User: The target is a YCII-related domain-containing protein from Nocardioides, and the binder is a nanobody.

Target sequence: MNFLLLLGGPDHHDRWDALSKDERDQAHADFIAFEKALVERGTRLAGDAVGRPETARTIHTDGTVTEGPFAESVEQLGGFILIDVPTIDDATELADLLPKRFATEIRPCLEVKLS

Starting nanobody: QVQLVESGGGLVQAGGSLRLSCAVSGRTDAIAAVGWFRQAPGKEREFVAGIKTKDGSSYVADSAKGRFTISRDNAKNSVYLQMDSLKPEDTALYYCAAQLPNFLADILLESDYAYWGQGTQVTVSS

In silico complex, binder last:
């Protein structure tokens, strides 16, 4: 099954930029541990870090375009990883290896077929 | 699991050439980059050359620039280090290593490599 992991948290980019060297080194190690465990249990399909909320544009349902994300929230998106693992429990165990400073949402994909 | 096996090391005269091979097996679909590192006795391990899987971009350390070339053969899941104009200073244990995808990965940085081979010895005599 495919799961979308959404990584973020309050003031995500500011908190990330404020990390000490030791904290950044630990985050590097945590990402490596996640990817090694994922190789053993499934497949990484895609992933990337995303820019600050103010770099976004939103096309609203009425067709208007604004700067910023479509949802205002204390939780800011910092990145995503799309994975293929057997169950949501497997996805949850893997996501627990990610840096503890992230909030990580684990969302099952509907896997809509486009044929 | 990803496994890396180096070959092609040996004894060579100064000015000579060697070609190192790194055979990558297991989950080769998961590899983002392959790098070569070397460690001389009593010295820190250092980056030599690296190549990205996605676009084939290559990177060569200043100490090896113009003398060493990194390449890959996707059909054989192998990465090669062609070493020309060898010097006694190139004597070291040479390792290949693999990176997984990571937002923060640096191809030059030893700690960003997840899997390592056992190494192959290169000895350059004067």
């Amino acid at each position: 099954m495919n799961f979308l992991l959404l990584l973020g948290g309050p003031d995500h980019h500011d908190r990330w930029d404020a990390l000490s060297k030791d904290e950044r080194d630990q985050a590097h190690a945590d990402f490596i541990a996640f990817e090694k465990a994922l190789v053993e249990r499934g497949t990484r399909l895609a992933g990337d870090a995303v820019g600050r909320p103010e770099t976004a544009r939103t096309i609203h349902t009425d067709g208007t375009v604004t700067e910023g994300p479509f949802a205002e929230s204390v939780e800011q998106l910092g990145g995503f990883i799309l994975i293929d693992v057997p169950t949501i429990d497997d996805a949850t165990e893997l996501a627990d290896l990610l840096p503890k400073r992230f909030a990580t949402e684990i969302r099952p994909c509907l896997e809509v077929k486009l044929s | 699991q990803v496994q890396l096996v180096e070959s092609g090391g040996g004894l060579v005269q100064a000015g000579g050439s060697l070609r190192l091979s790194c055979a990558v097996s297991g989950r080769t679909d998961a590899i983002a980059a392959v790098g070569w590192f070397r460690q001389a006795p009593g010295k820190e391990r250092e980056f030599v050359a690296g190549i990205k899987t996605k676009d084939g971009s290559s990177y060569v350390a200043d100490s090896a620039k113009g003398r060493f070339t990194i390449s890959r053969d996707n059909a054989k899941n192998s990465v090669y280090l062609q070493m020309d104009s060898l010097k006694p200073e190139d004597t070291a244990l040479y390792y290949c290593a693999a990176q997984l995808p990571n937002f923060l990965a640096d191809i030059l940085l030893e700690s960003d490599y997840a899997y390592w081979g056992q190494g192959t010895q290169v000895t350059v005599s004067s």

Where is the site?

Expert: It spans helical target residues, including Trp16, His28, Phe31, Lys36 and Val39, and strand residues such as Arg44, Ala49 and Ile81. The binder meets it mostly through CDR3, helped by CDR1 and Gln1. Numbering runs sequentially along each chain, with no antibody scheme. Every structure and effect here is predicted, and nothing is measured.

User: In the binder's CDR3, Pro101 rests on target Arg44 and Tyr115 on target Lys36. Would Pro101 to Leu with Tyr115 to Phe mature affinity?

Expert: No, predicted affinity erodes sharply, and the mutant has no reliable placement. Losing proline's rigidity or tyrosine's hydroxyl could be responsible. The starting design remains the parent, the best so far.

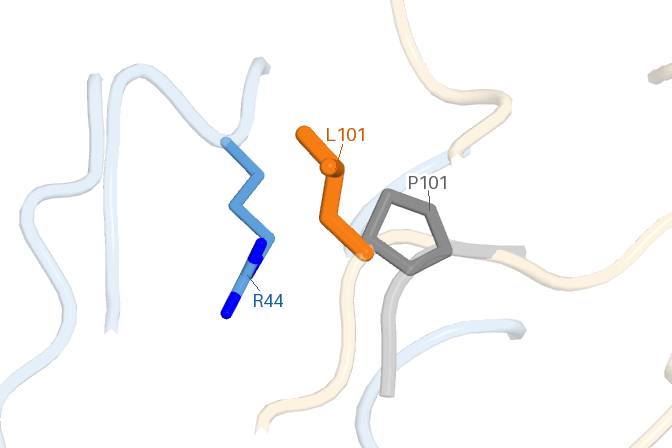
Pro101 to Leu beside target Arg44, with the old side chain gray, the new one orange and target residues blue. Dashes in these pictures mark polar contacts in a single prediction; the discussion ignores those that don't recur across predictions.

User: CDR3 Leu100 lies against target Glu35, Lys36 and Val39. What is the impact of Leu100 to Thr with Tyr115 to Leu?

Expert: Predicted binding strength drops steeply, leaving the pose uncertain. Both replacements are smaller and may cover the helix poorly, so the parent stands.

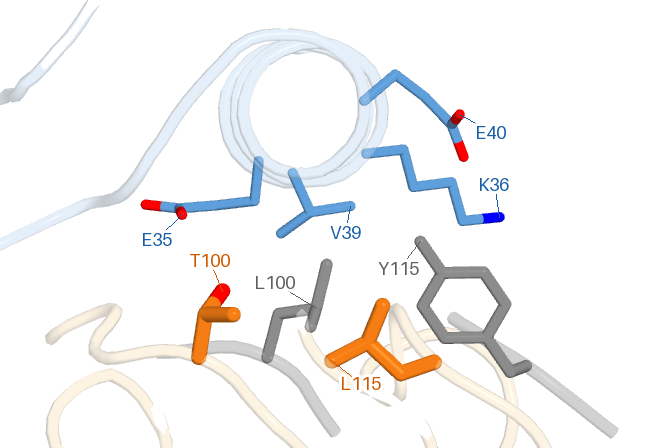
Leu100 to Thr and Tyr115 to Leu near target Glu35, Lys36 and Val39.

User: CDR3 Asn102 touches target Phe31, while Tyr113 has no steady partner. Evaluate Asn102 to Ile with Tyr113 to Gln.

Expert: Computed affinity increases, and this becomes the parent. Ile102 contacts target His28, Phe31 and Ile32, while Gln113 stays uninvolved. Binder Ala114 gains a backbone hydrogen bond to target Lys36, though binder Leu104 leaves His28. A greasy side chain plausibly suits this hydrophobic patch, but isoleucine's share is not isolated.

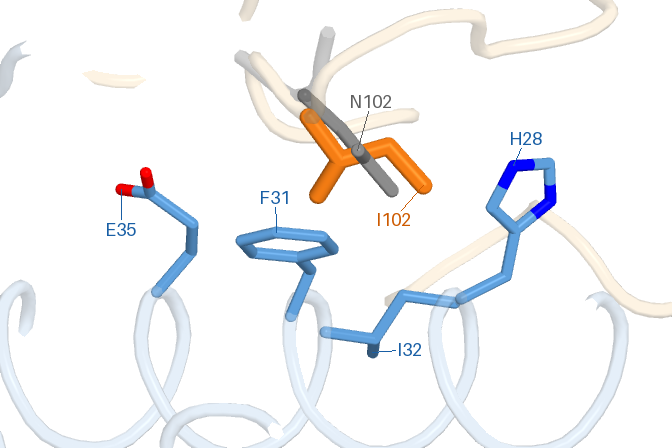
Asn102 to Ile with target His28, Phe31 and Ile32.

User: CDR3 Phe103 sits against target Phe31, Asp48, Ala49 and Ile81. Could Phe103 to Val, with Pro101 to Asn beside target Arg44, boost binding?

Expert: No, modelled binding falls heavily, and both are dropped. Asn101 hydrogen-bonds to target Glu35 and Arg44, but Val103 keeps only Asp48, and binder Ile102 loses His28. The polar bonds apparently cannot offset lost hydrophobic packing or a looser loop.

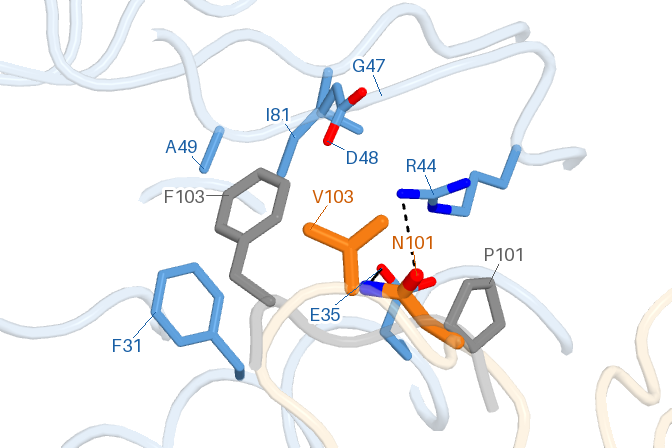
Phe103 to Val and Pro101 to Asn among target Phe31, Glu35, Arg44 and Asp48.

User: In CDR1, Arg27 hydrogen-bonds to the backbone of target Val39 and Gly42, and Ala30 grazes Val39. How does Arg27 to Gln with Ala30 to Leu compare with the parent?

Expert: It falls far short in the prediction and is discarded. Gln27 keeps Val39 but loses Gly42. Leu30 presses on Val39, while binder Leu100 leaves it and Gln1 loses its backbone bond to target Glu40. Despite gains elsewhere, shorter reach at 27 or crowding at 30 may unsettle this edge.

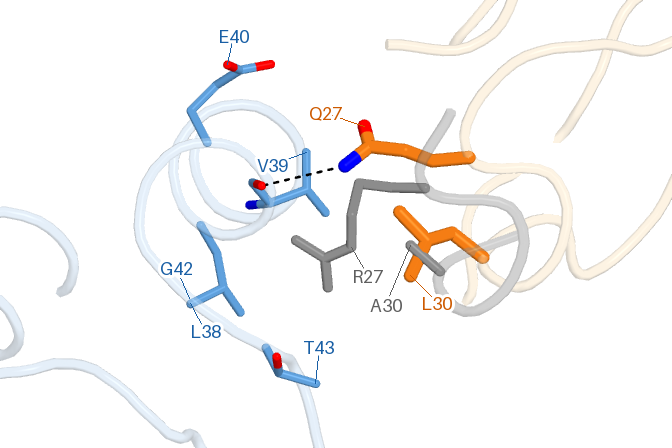
Arg27 to Gln and Ala30 to Leu around target Val39, Glu40 and Gly42.

User: Binder Ile102 and Phe103 share target Phe31. Is Ile102 to Ser with Phe103 to Tyr likely to be harmful?

Expert: Yes, it is predicted to be very harmful, with no dependable pose. Both add hydroxyls to a hydrophobic contact, a possible reason. Neither is kept.

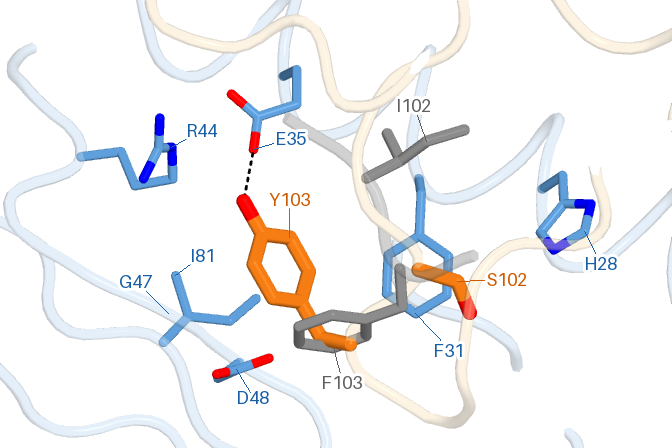
Phe103 to Tyr and Ile102 to Ser near target His28, Phe31 and Ile81.

User: Binder Phe103 reaches the target's strands, and Tyr115 its Lys36. Would changing both to Trp mature affinity?

Expert: No, expected affinity erodes badly, and the model cannot place the mutant convincingly. The larger rings may not fit at one or both positions. The parent is unchanged.

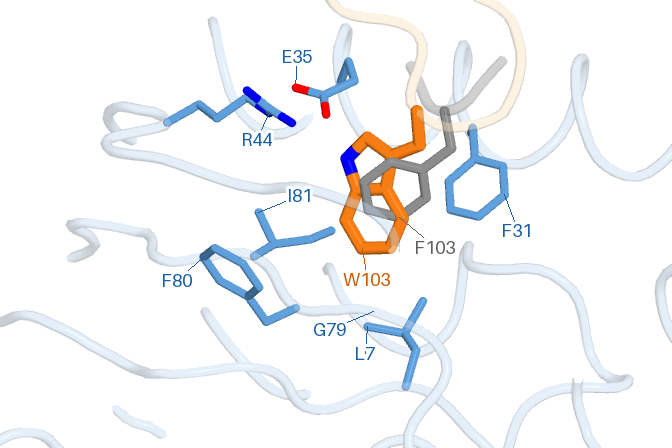
Phe103 to Trp with target Phe31, Gly79 and Ile81.

User: CDR3 Leu104 touches target Trp16, and CDR1 Val34 has no lasting target contact. What do Val34 to Leu and Leu104 to Phe do?

Expert: Predicted binding strength increases, so both carry forward. Phe104 keeps Trp16 and adds target Ala49, and binder Gln1 gains packing against target Glu40. The broad ring may bridge Trp16 and Ala49 better. Leu34 stays off the target but could help indirectly.

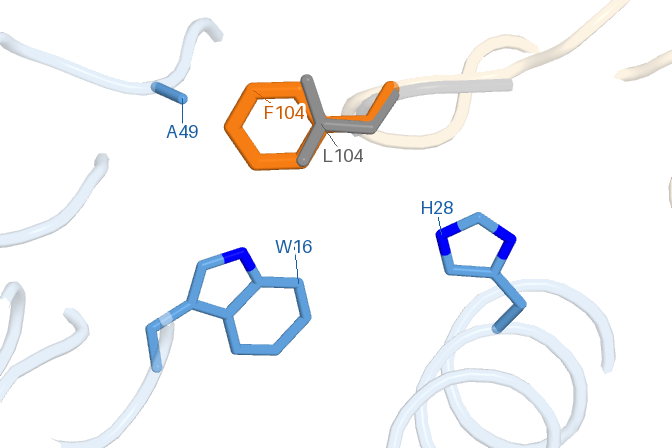
Leu104 to Phe with target Trp16, His28 and Ala49.

User: Evaluate Leu100 to Tyr, where the binder meets target Glu35, Lys36 and Val39, with Phe103 to Val beside target Phe31.

Expert: Computed affinity decreases greatly, and no trustworthy pose emerges. Valine again may underfill the space at 103, though Tyr100 could also interfere. The parent stays.

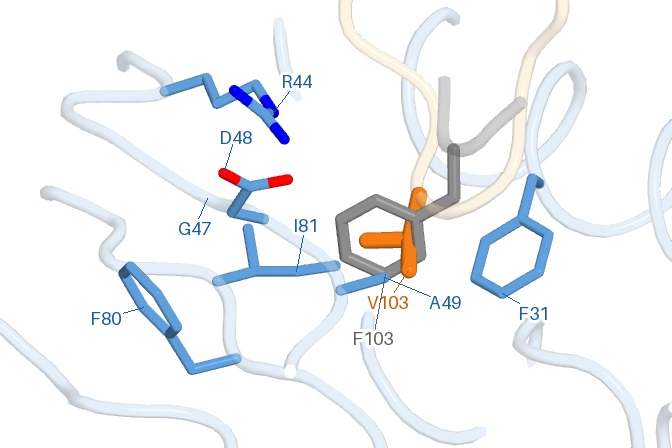
Phe103 to Val near target Phe31, Asp48, Ala49 and Ile81.

User: CDR3 Ala105 makes no steady contact, and Ser111 only brushes target Ile32. Could Ala105 to Gly with Ser111 to Arg boost binding?

Expert: Yes, modelled binding improves, giving a new parent. Arg111 lies against target Asp25 and His28 and forms a salt bridge with Asp25. That charge pairing is the likeliest reason, although Gly105, still without a partner, may ease the loop's shape.

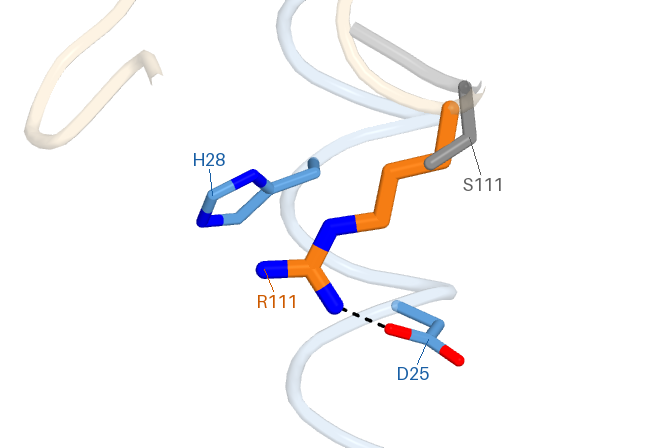
Ser111 to Arg with target Asp25 and His28.

User: CDR3 Asp112 hydrogen-bonds to target His28, and Phe103 now also touches target Gly79. How does Phe103 to Tyr with Asp112 to Asn compare?

Expert: It falls well below the parent in predicted affinity and is set aside. Tyr103 bonds to the backbone of target Gly78 but loses Ile81. Asn112 loses the His28 bond, and binder Ile102 slips off His28 and Phe31. A shifted loop may outweigh the new contacts.

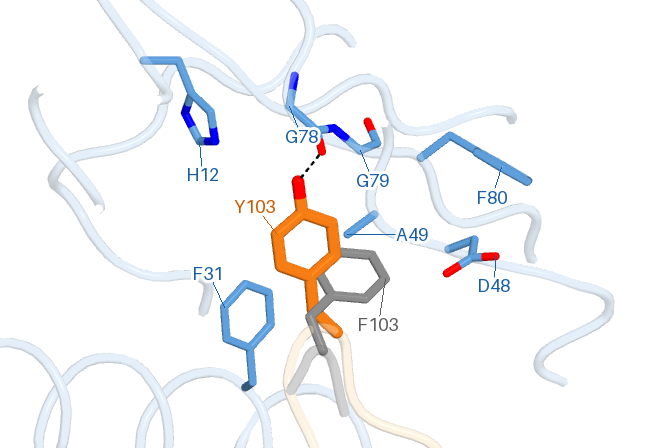
Phe103 to Tyr with target Phe31, Gly78 and Gly79.

User: Binder Phe104 contacts target Trp16 and Ala49, and Arg111 pairs with target Asp25. Is Phe104 to Val with Arg111 to Tyr likely to hurt?

Expert: Yes, the expected harm is severe, and the binder's position is unresolved. Valine has less reach and tyrosine cannot form the salt bridge, so either could matter. Both are dropped.

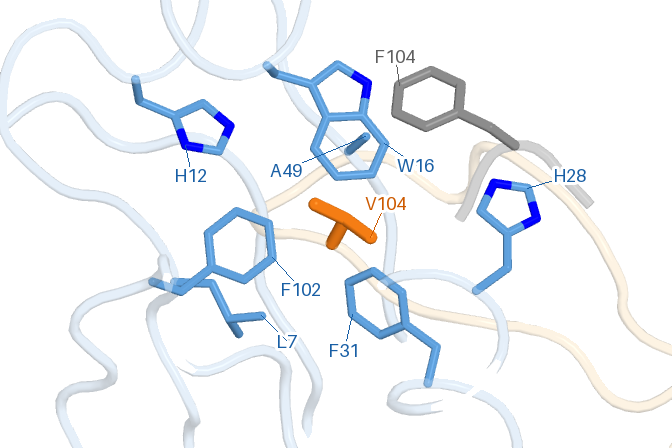
Phe104 to Val, overlaid on the parent's pose, near target Trp16 and Ala49.

User: Binder Asp112 holds target His28, and Tyr115 leans on target Lys36. Would Asp112 to Tyr with Tyr115 to Asp mature affinity?

Expert: No, predicted affinity erodes drastically, without a credible pose. Aspartate might seem a match for lysine, but perhaps the ring's packing matters more. The parent holds.

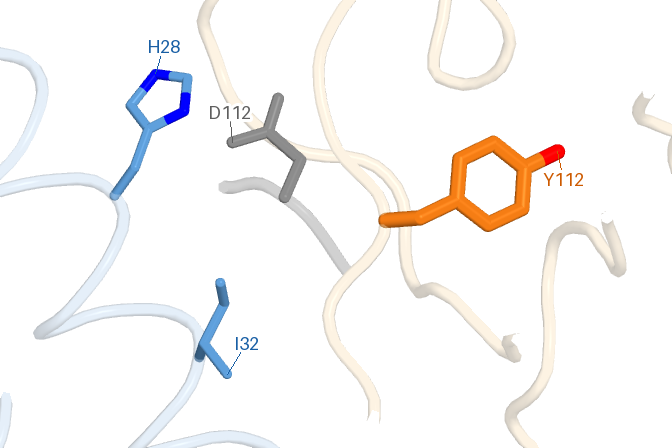
Asp112 to Tyr, overlaid on the parent's pose, beside target His28 and Ile32.

User: What is the impact of Pro101 to Val, at target Arg44, with Phe104 to Leu, at target Trp16 and Ala49?

Expert: Modelled binding strength decreases sharply, so neither stays. Val101 touches target Glu35 instead, Leu104 has no steady partner, and binder Ile102 comes off His28, Phe31 and Ile32. Leucine did reach Trp16 in earlier designs, suggesting that losing proline distorts the loop.

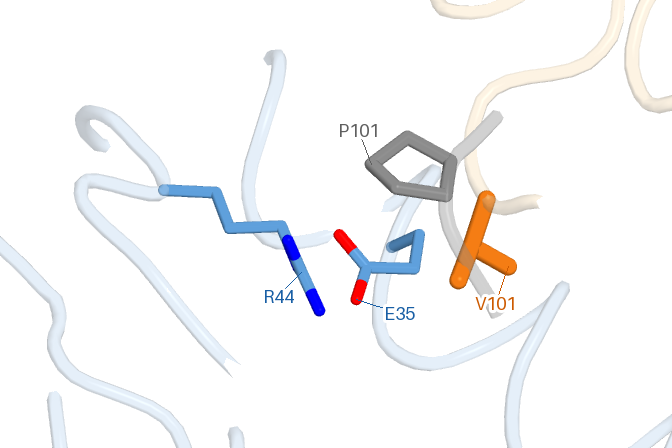
Pro101 to Val with target Glu35 and Arg44.

User: Evaluate Phe104 to Tyr, against target Trp16 and Ala49, with Asp112 to Tyr, against target His28.

Expert: Computed affinity decreases, though less drastically, and the parent remains. Tyr104 keeps both partners. Tyr112 hydrogen-bonds to His28 and rests on it, while binder Ile102 and Arg111 lose that contact, perhaps crowded out. Because Tyr112 allows a pose here, Asp115 may have been the bigger problem earlier.

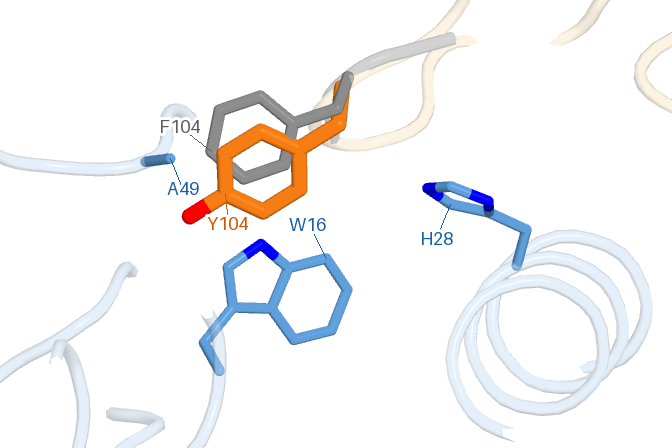
Phe104 to Tyr with target Trp16, His28 and Ala49.

User: Which design is best overall?

Expert: The one carrying Val34 to Leu, Asn102 to Ile, Leu104 to Phe, Ala105 to Gly, Ser111 to Arg and Tyr113 to Gln. It is predicted to bind far better than the start, with a confidently modelled interface.

Final sequence: QVQLVESGGGLVQAGGSLRLSCAVSGRTDAIAALGWFRQAPGKEREFVAGIKTKDGSSYVADSAKGRFTISRDNAKNSVYLQMDSLKPEDTALYYCAAQLPIFFGDILLERDQAYWGQGTQVTVSS

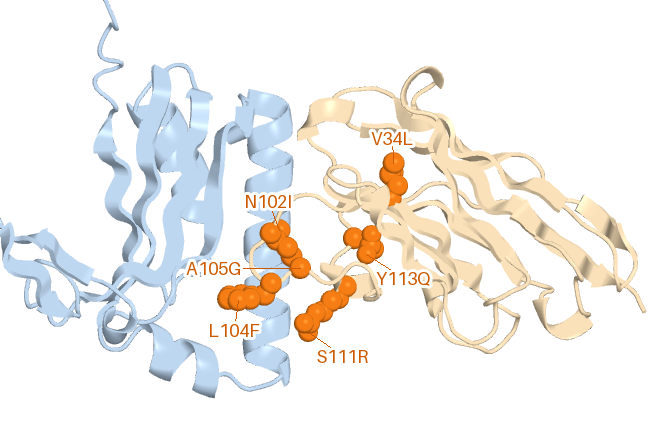
The final complex, with the target pale blue, the binder pale orange and substituted side chains as orange spheres.

User: What does this target want from a binder?

Expert: The predictions favor a hydrophobic CDR3 stretch: Leu100 on the helix at target Val39, rigid Pro101 by Arg44, Ile102 on His28, Phe31 and Ile32, Phe103 between Phe31 and the strands, and Phe104 across Trp16 and Ala49. Around it they favor binder Arg111 for target Asp25, Asp112 for His28, Tyr115 for Lys36, and long Arg27 for the backbone of Val39 and Gly42.

They disfavor replacing binder Pro101 or Tyr115, shrinking, enlarging or adding a hydroxyl to Phe103, crowding target His28, and trading hydrophobic packing for hydrogen bonds. Because the substitutions come in pairs, each single-position preference remains an inference.